Interviewer: The target is the ribosomal subunit interface protein from Candidatus Komeilibacteria: MEYQVYSKNVFVTDSLSEYLRMKMAHIDKLSVNPIACRVDVSRDAHHRKGEVFRIEINMTVPNRLLRIVEVQSDMRAAIDIATDKLLEQLKKYKSKAIDLRRGFSRLFKRQRRNSR

The starting nanobody, numbered sequentially, is: QVQLVESGGGVVQPGRSLRLSCAASGSIFNIRSMGWYRQAPGKQRELVASISIKSGKTNYADSVKGRFTISRDNSKNTMYLQMNSLKPEDTAVYYCYAFDRRPLGEGVIRLTDYWGQGTQVTVSS

Designer: Every structure and outcome here is a computed prediction, not a laboratory measurement.

Interviewer: What does asparagine in place of the binder's Thr112 do? This CDR3 threonine packs against and hydrogen-bonds to the target's Glu2.

Designer: It is predicted to impair binding. Asparagine bonds to that glutamate's backbone instead, perhaps a poorer arrangement.

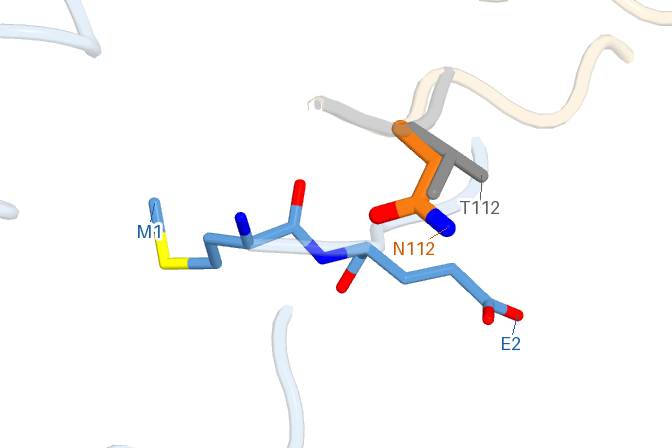
Asparagine (orange) in place of Thr112 (gray), with the target's Met1 and Glu2 (blue). In every panel, a dashed line is a polar contact in that particular model; the text follows the consensus of the predictions, so the two can differ.

Interviewer: And threonine in place of Arg101? This CDR3 arginine salt-bridges the target's Asp14 and hydrogen-bonds to its Ser17 and Val12 backbone.

Designer: The predicted effect is strongly negative, with no reliable binding arrangement. Threonine probably lacks the necessary reach and charge.

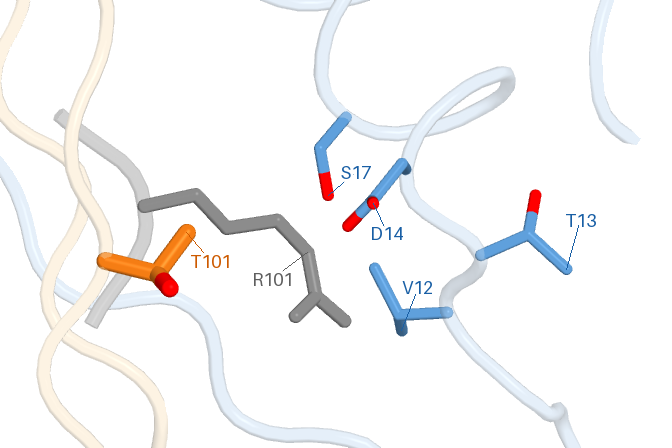
Threonine in place of Arg101, with target residues Val12, Asp14 and Ser17.

Interviewer: What about arginine in place of Lys54, a CDR2 residue grazing the target's Asp14?

Designer: Predicted binding is essentially unchanged. Arginine keeps the charge and likewise only brushes that aspartate.

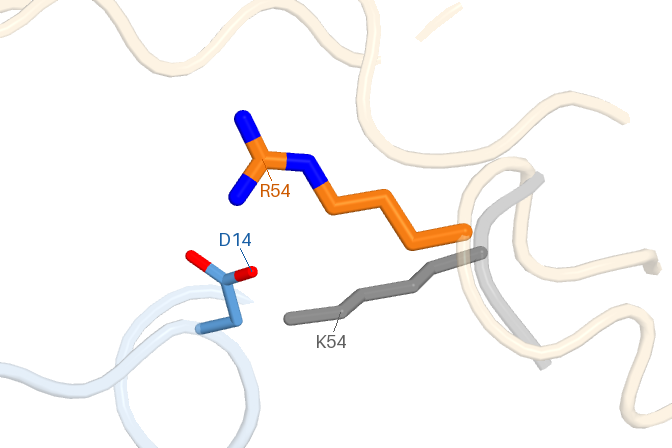
Arginine in place of Lys54, with the target's Asp14.

Interviewer: Suppose we combine serine in place of Arg101, the partner of target Asp14, with tyrosine in place of Leu104, which rests on target Gln4.

Designer: That ranks far lower, and its placement is uncertain. Losing the arginine could suffice, though tyrosine's share is unknown.

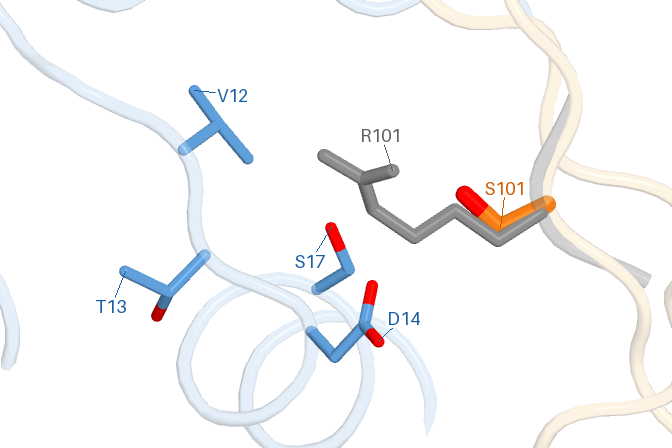
Serine in place of Arg101, with target residues Val12, Asp14 and Ser17.

Interviewer: How about asparagine in place of Leu104, against target Gln4, plus aspartate in place of Tyr114, which has no consistent target contact?

Designer: The pair is predicted to be highly deleterious. No dependable complex emerges, so contacts cannot tell us which mutation matters.

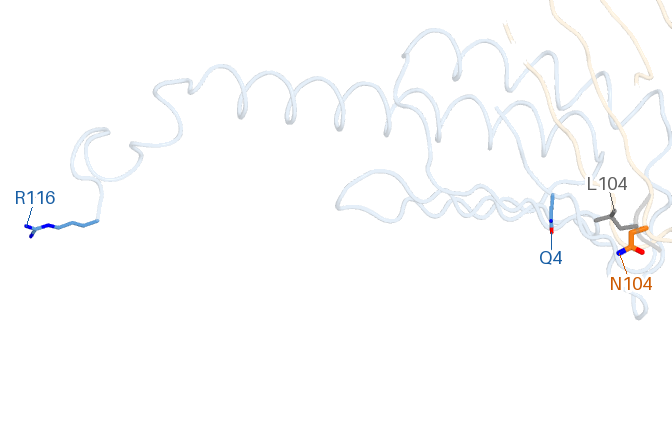
Asparagine in place of Leu104, with the target's Gln4 and Arg116.

Interviewer: Take glutamine in place of Phe99 and asparagine in place of Arg110. The ring lies against the target's helical Ser17, Glu18 and Arg21, the arginine against its Glu2 and Gln4.

Designer: Predicted binding is greatly reduced. Asparagine keeps both neighbors and hydrogen-bonds to target Glu2, but glutamine touches only target Arg21. Lost helix packing may contribute, though the mutations aren't separated.

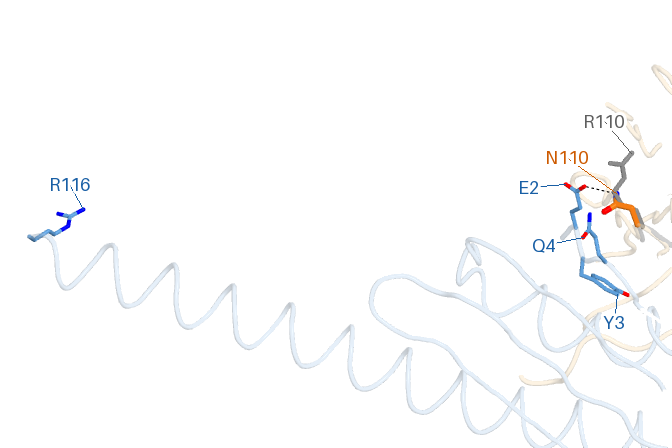
Asparagine in place of Arg110, with target residues Glu2, Tyr3 and Gln4.

Interviewer: What of glutamine in place of Arg101, Asp14's partner on the binder, with threonine in place of Leu111? That leucine pairs backbones with target Tyr3 and packs among Tyr3, Val5, Ser17 and Leu20.

Designer: This mutant ranks much lower and has no trustworthy placement. It gives up both a charge and hydrophobic bulk, and either might be responsible.

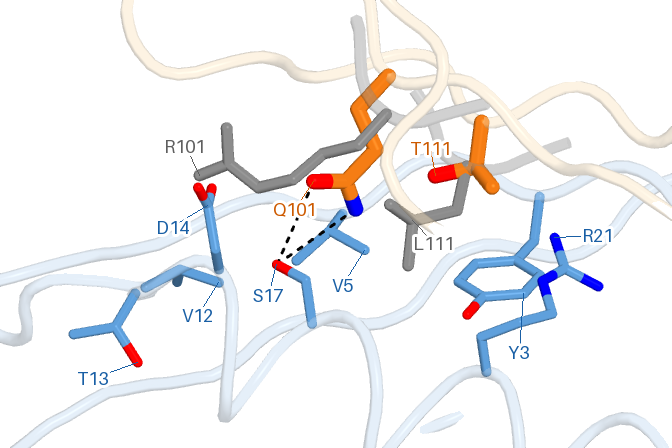
Glutamine in place of Arg101 and threonine in place of Leu111, with target residues including Tyr3, Val5, Asp14 and Ser17.

Interviewer: And lysine in place of Val108, which leans on the target's Tyr6?

Designer: The predicted effect is negative, so the starting sequence remains the best design so far. Lysine still touches the ring, but binder Leu104 loses target Gln4. Valine's branched shape may better support this strand-like stretch.

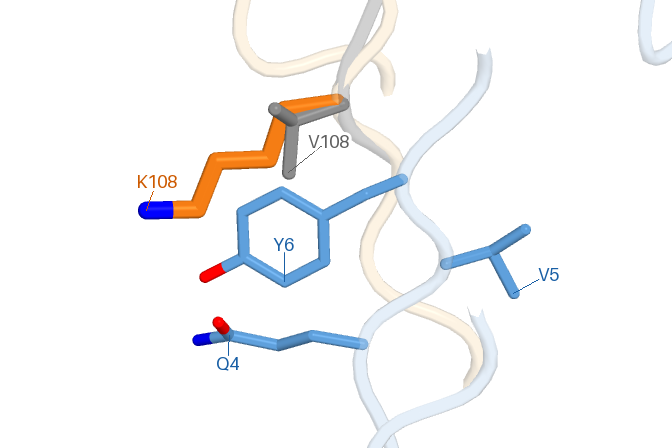
Lysine in place of Val108, with target residues Gln4, Val5 and Tyr6.

Interviewer: Consider arginine in place of Gly107, whose backbone bonds to target Ser7, with phenylalanine in place of Leu111, amid target Tyr3, Val5, Ser17 and Leu20.

Designer: Together they are predicted to improve binding, and both carry forward. Backbone pairing survives, arginine adds packing on target Ser7, and phenylalanine keeps leucine's neighbors. The ring may fill the space between strand and helix more fully, but neither mutation can be credited alone.

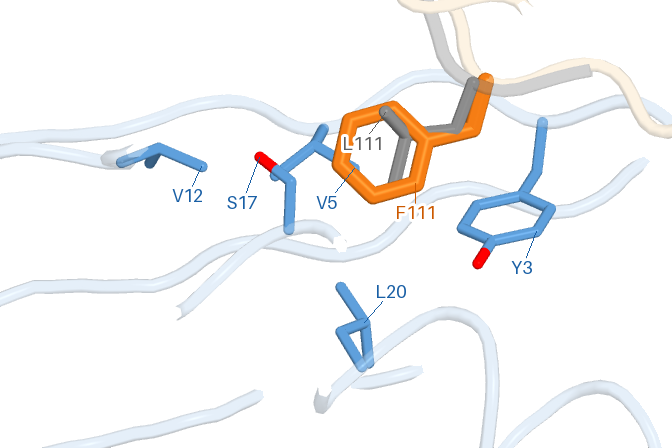
Phenylalanine in place of Leu111, with target residues Tyr3, Val5, Ser17 and Leu20.

Interviewer: On that design, what about leucine in place of Ile109, which pairs backbones with target Val5 and touches Val12?

Designer: Predicted binding is improved, and leucine stays. Its contacts match isoleucine's, while binder Arg101 regains packing on target Asp14 and shifts its hydrogen bond from the target's Val12 backbone to Thr13's. Different branching may let the loop settle better.

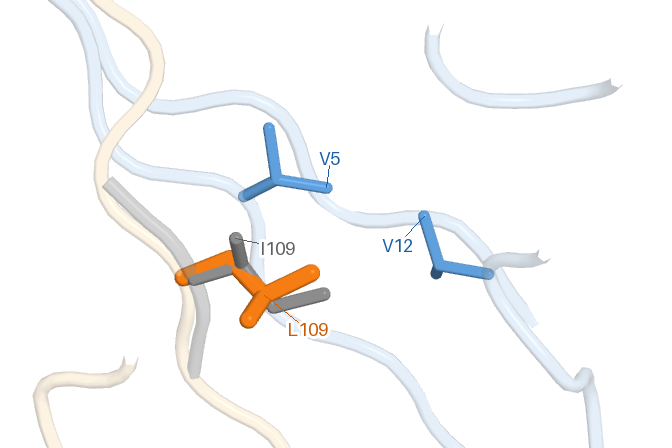
Leucine in place of Ile109, with the target's Val5 and Val12.

Interviewer: And threonine in place of Asp113? The aspartate pairs backbones with target Met1, salt-bridges its Arg21 and sits near its Asp28.

Designer: It is predicted to be beneficial, giving the best design so far. The backbone bond remains and the salt bridge goes. Binder Tyr97 now hydrogen-bonds to target Arg21, while framework Tyr37 and Trp115 pack on target Ala25 and Asp28, respectively. Relieving repulsion from Asp28 plausibly outweighs the lost bridge.

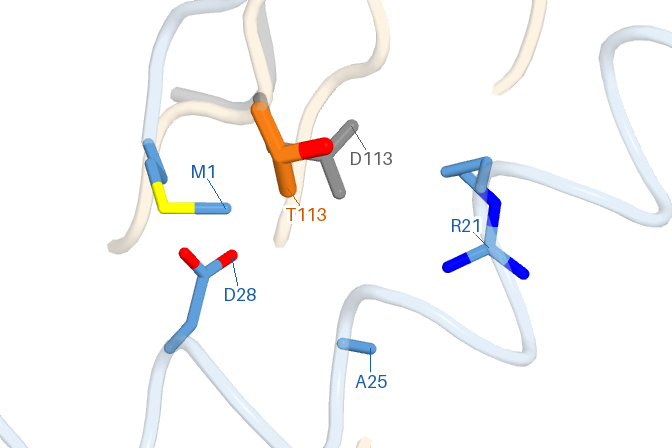
Threonine in place of Asp113, with target residues Met1, Arg21, Ala25 and Asp28.

Interviewer: What happens with tyrosine in place of Phe111, among the target's Tyr3, Val5, Ser17 and Leu20?

Designer: It ranks lower, despite retaining those contacts and adding a hydrogen bond to target Ser17. Burying a hydroxyl in this largely hydrophobic spot may cost more than the bond repays.

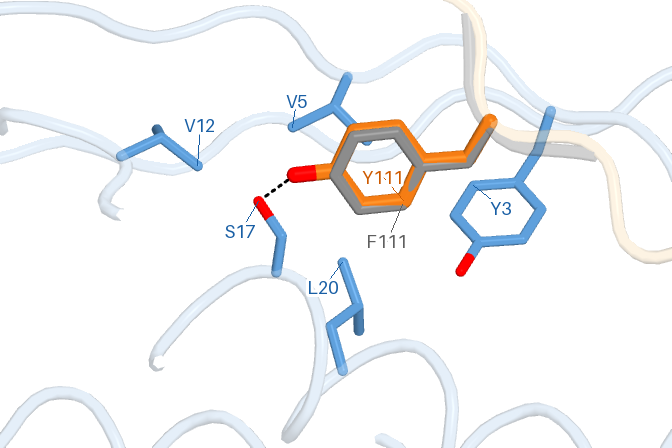
Tyrosine in place of Phe111, with target residues Tyr3, Val5, Ser17 and Leu20.

Interviewer: How about proline in place of Tyr97, which packs against and hydrogen-bonds to target Arg21?

Designer: It is predicted to impair binding severely. Proline makes no lasting contact, and binder Ser33 and Tyr37 lose their bonds to target Glu18 and Arg21. Besides removing the ring, proline may distort the base of CDR3.

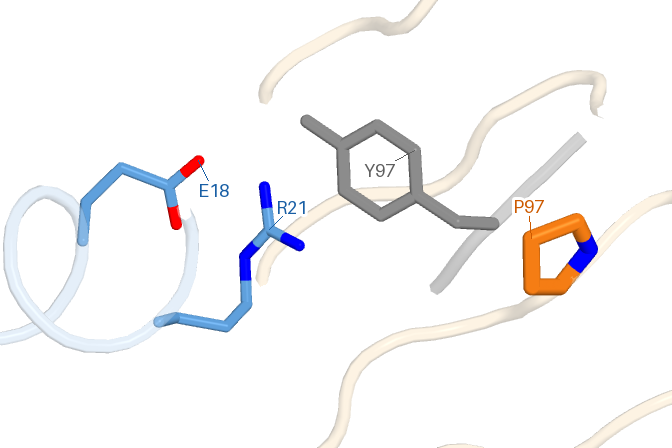
Proline in place of Tyr97, with the target's Glu18 and Arg21.

Interviewer: And glutamine in place of Leu104, resting on target Gln4?

Designer: That is predicted to be neutral and isn't kept. Glutamine preserves the packing and adds a hydrogen bond, which perhaps merely replaces one to water.

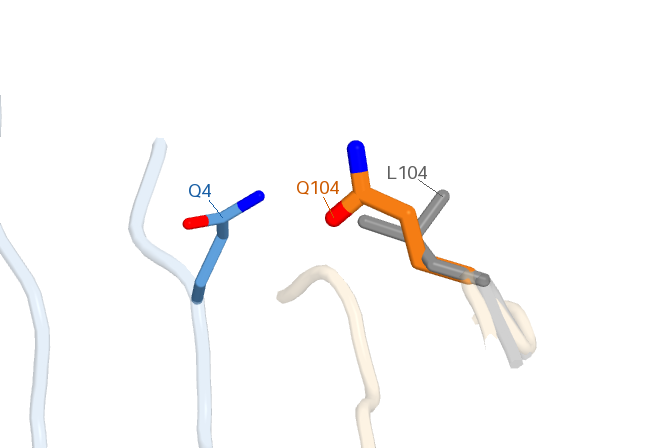
Glutamine in place of Leu104, with the target's Gln4.

Interviewer: What about isoleucine in place of Leu104, at that same contact?

Designer: Predicted binding is about unchanged, so leucine remains. Isoleucine also packs on target Gln4, suggesting this position accepts varied medium-sized side chains.

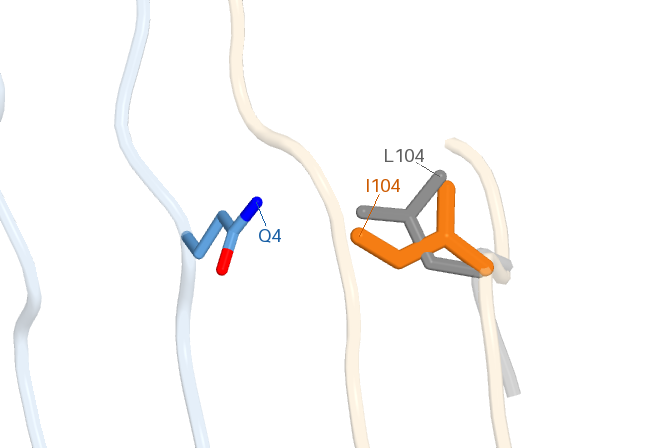
Isoleucine in place of Leu104, with the target's Gln4.

Interviewer: And aspartate in place of Phe99, now lying against target Ser17 and Arg21?

Designer: The predicted effect is sharply negative. Aspartate salt-bridges target Arg21 but loses Ser17, and binder Ser33 and Tyr37 let go of the helix. A small charged group probably cannot replace the ring's broad surface.

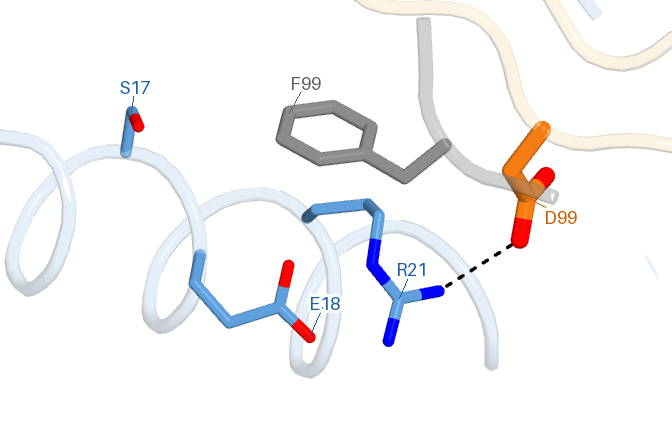
Aspartate in place of Phe99, with target residues Ser17, Glu18 and Arg21.

Interviewer: Which design is best overall?

Designer: The one carrying Arg107, Leu109, Phe111 and Thr113, which ranks far higher than the start and has a confidently predicted interface: QVQLVESGGGVVQPGRSLRLSCAASGSIFNIRSMGWYRQAPGKQRELVASISIKSGKTNYADSVKGRFTISRDNSKNTMYLQMNSLKPEDTAVYYCYAFDRRPLGERVLRFTTYWGQGTQVTVSS

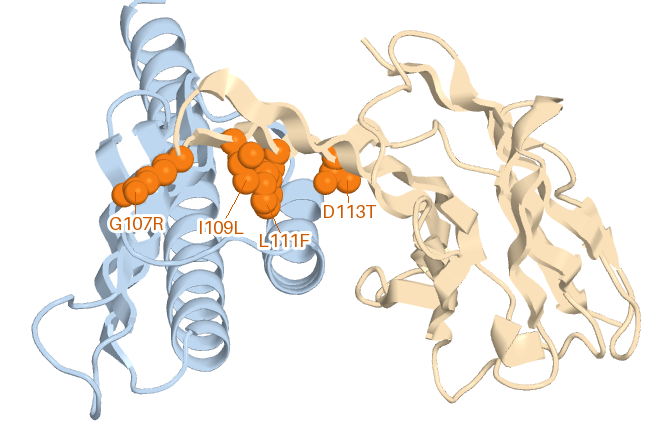
The final complex, with the target pale blue, the binder pale orange and the changed side chains as orange spheres.

Interviewer: What does this target want from a binder?

Designer: The predictions favor a CDR3 that runs alongside the target's first strand, with binder positions 107, 109, 111 and 113 pairing backbones with target Ser7, Val5, Tyr3 and Met1. Along that stretch they favor valine over lysine at 108, leucine at 109, a hydrophobic side chain without a hydroxyl at 111, threonine over asparagine at 112, and uncharged threonine at 113. Arg107 and Phe111 are supported as a pair.

Against the helix, they favor the binder's aromatic Tyr97 and Phe99 on target Arg21, and its long, positive Arg101 at target Asp14. Binder positions 54 and 104 look more tolerant. They disfavor shortening Arg101, proline at 97, negative charge near target Asp28, and trading aromatic packing for a salt bridge.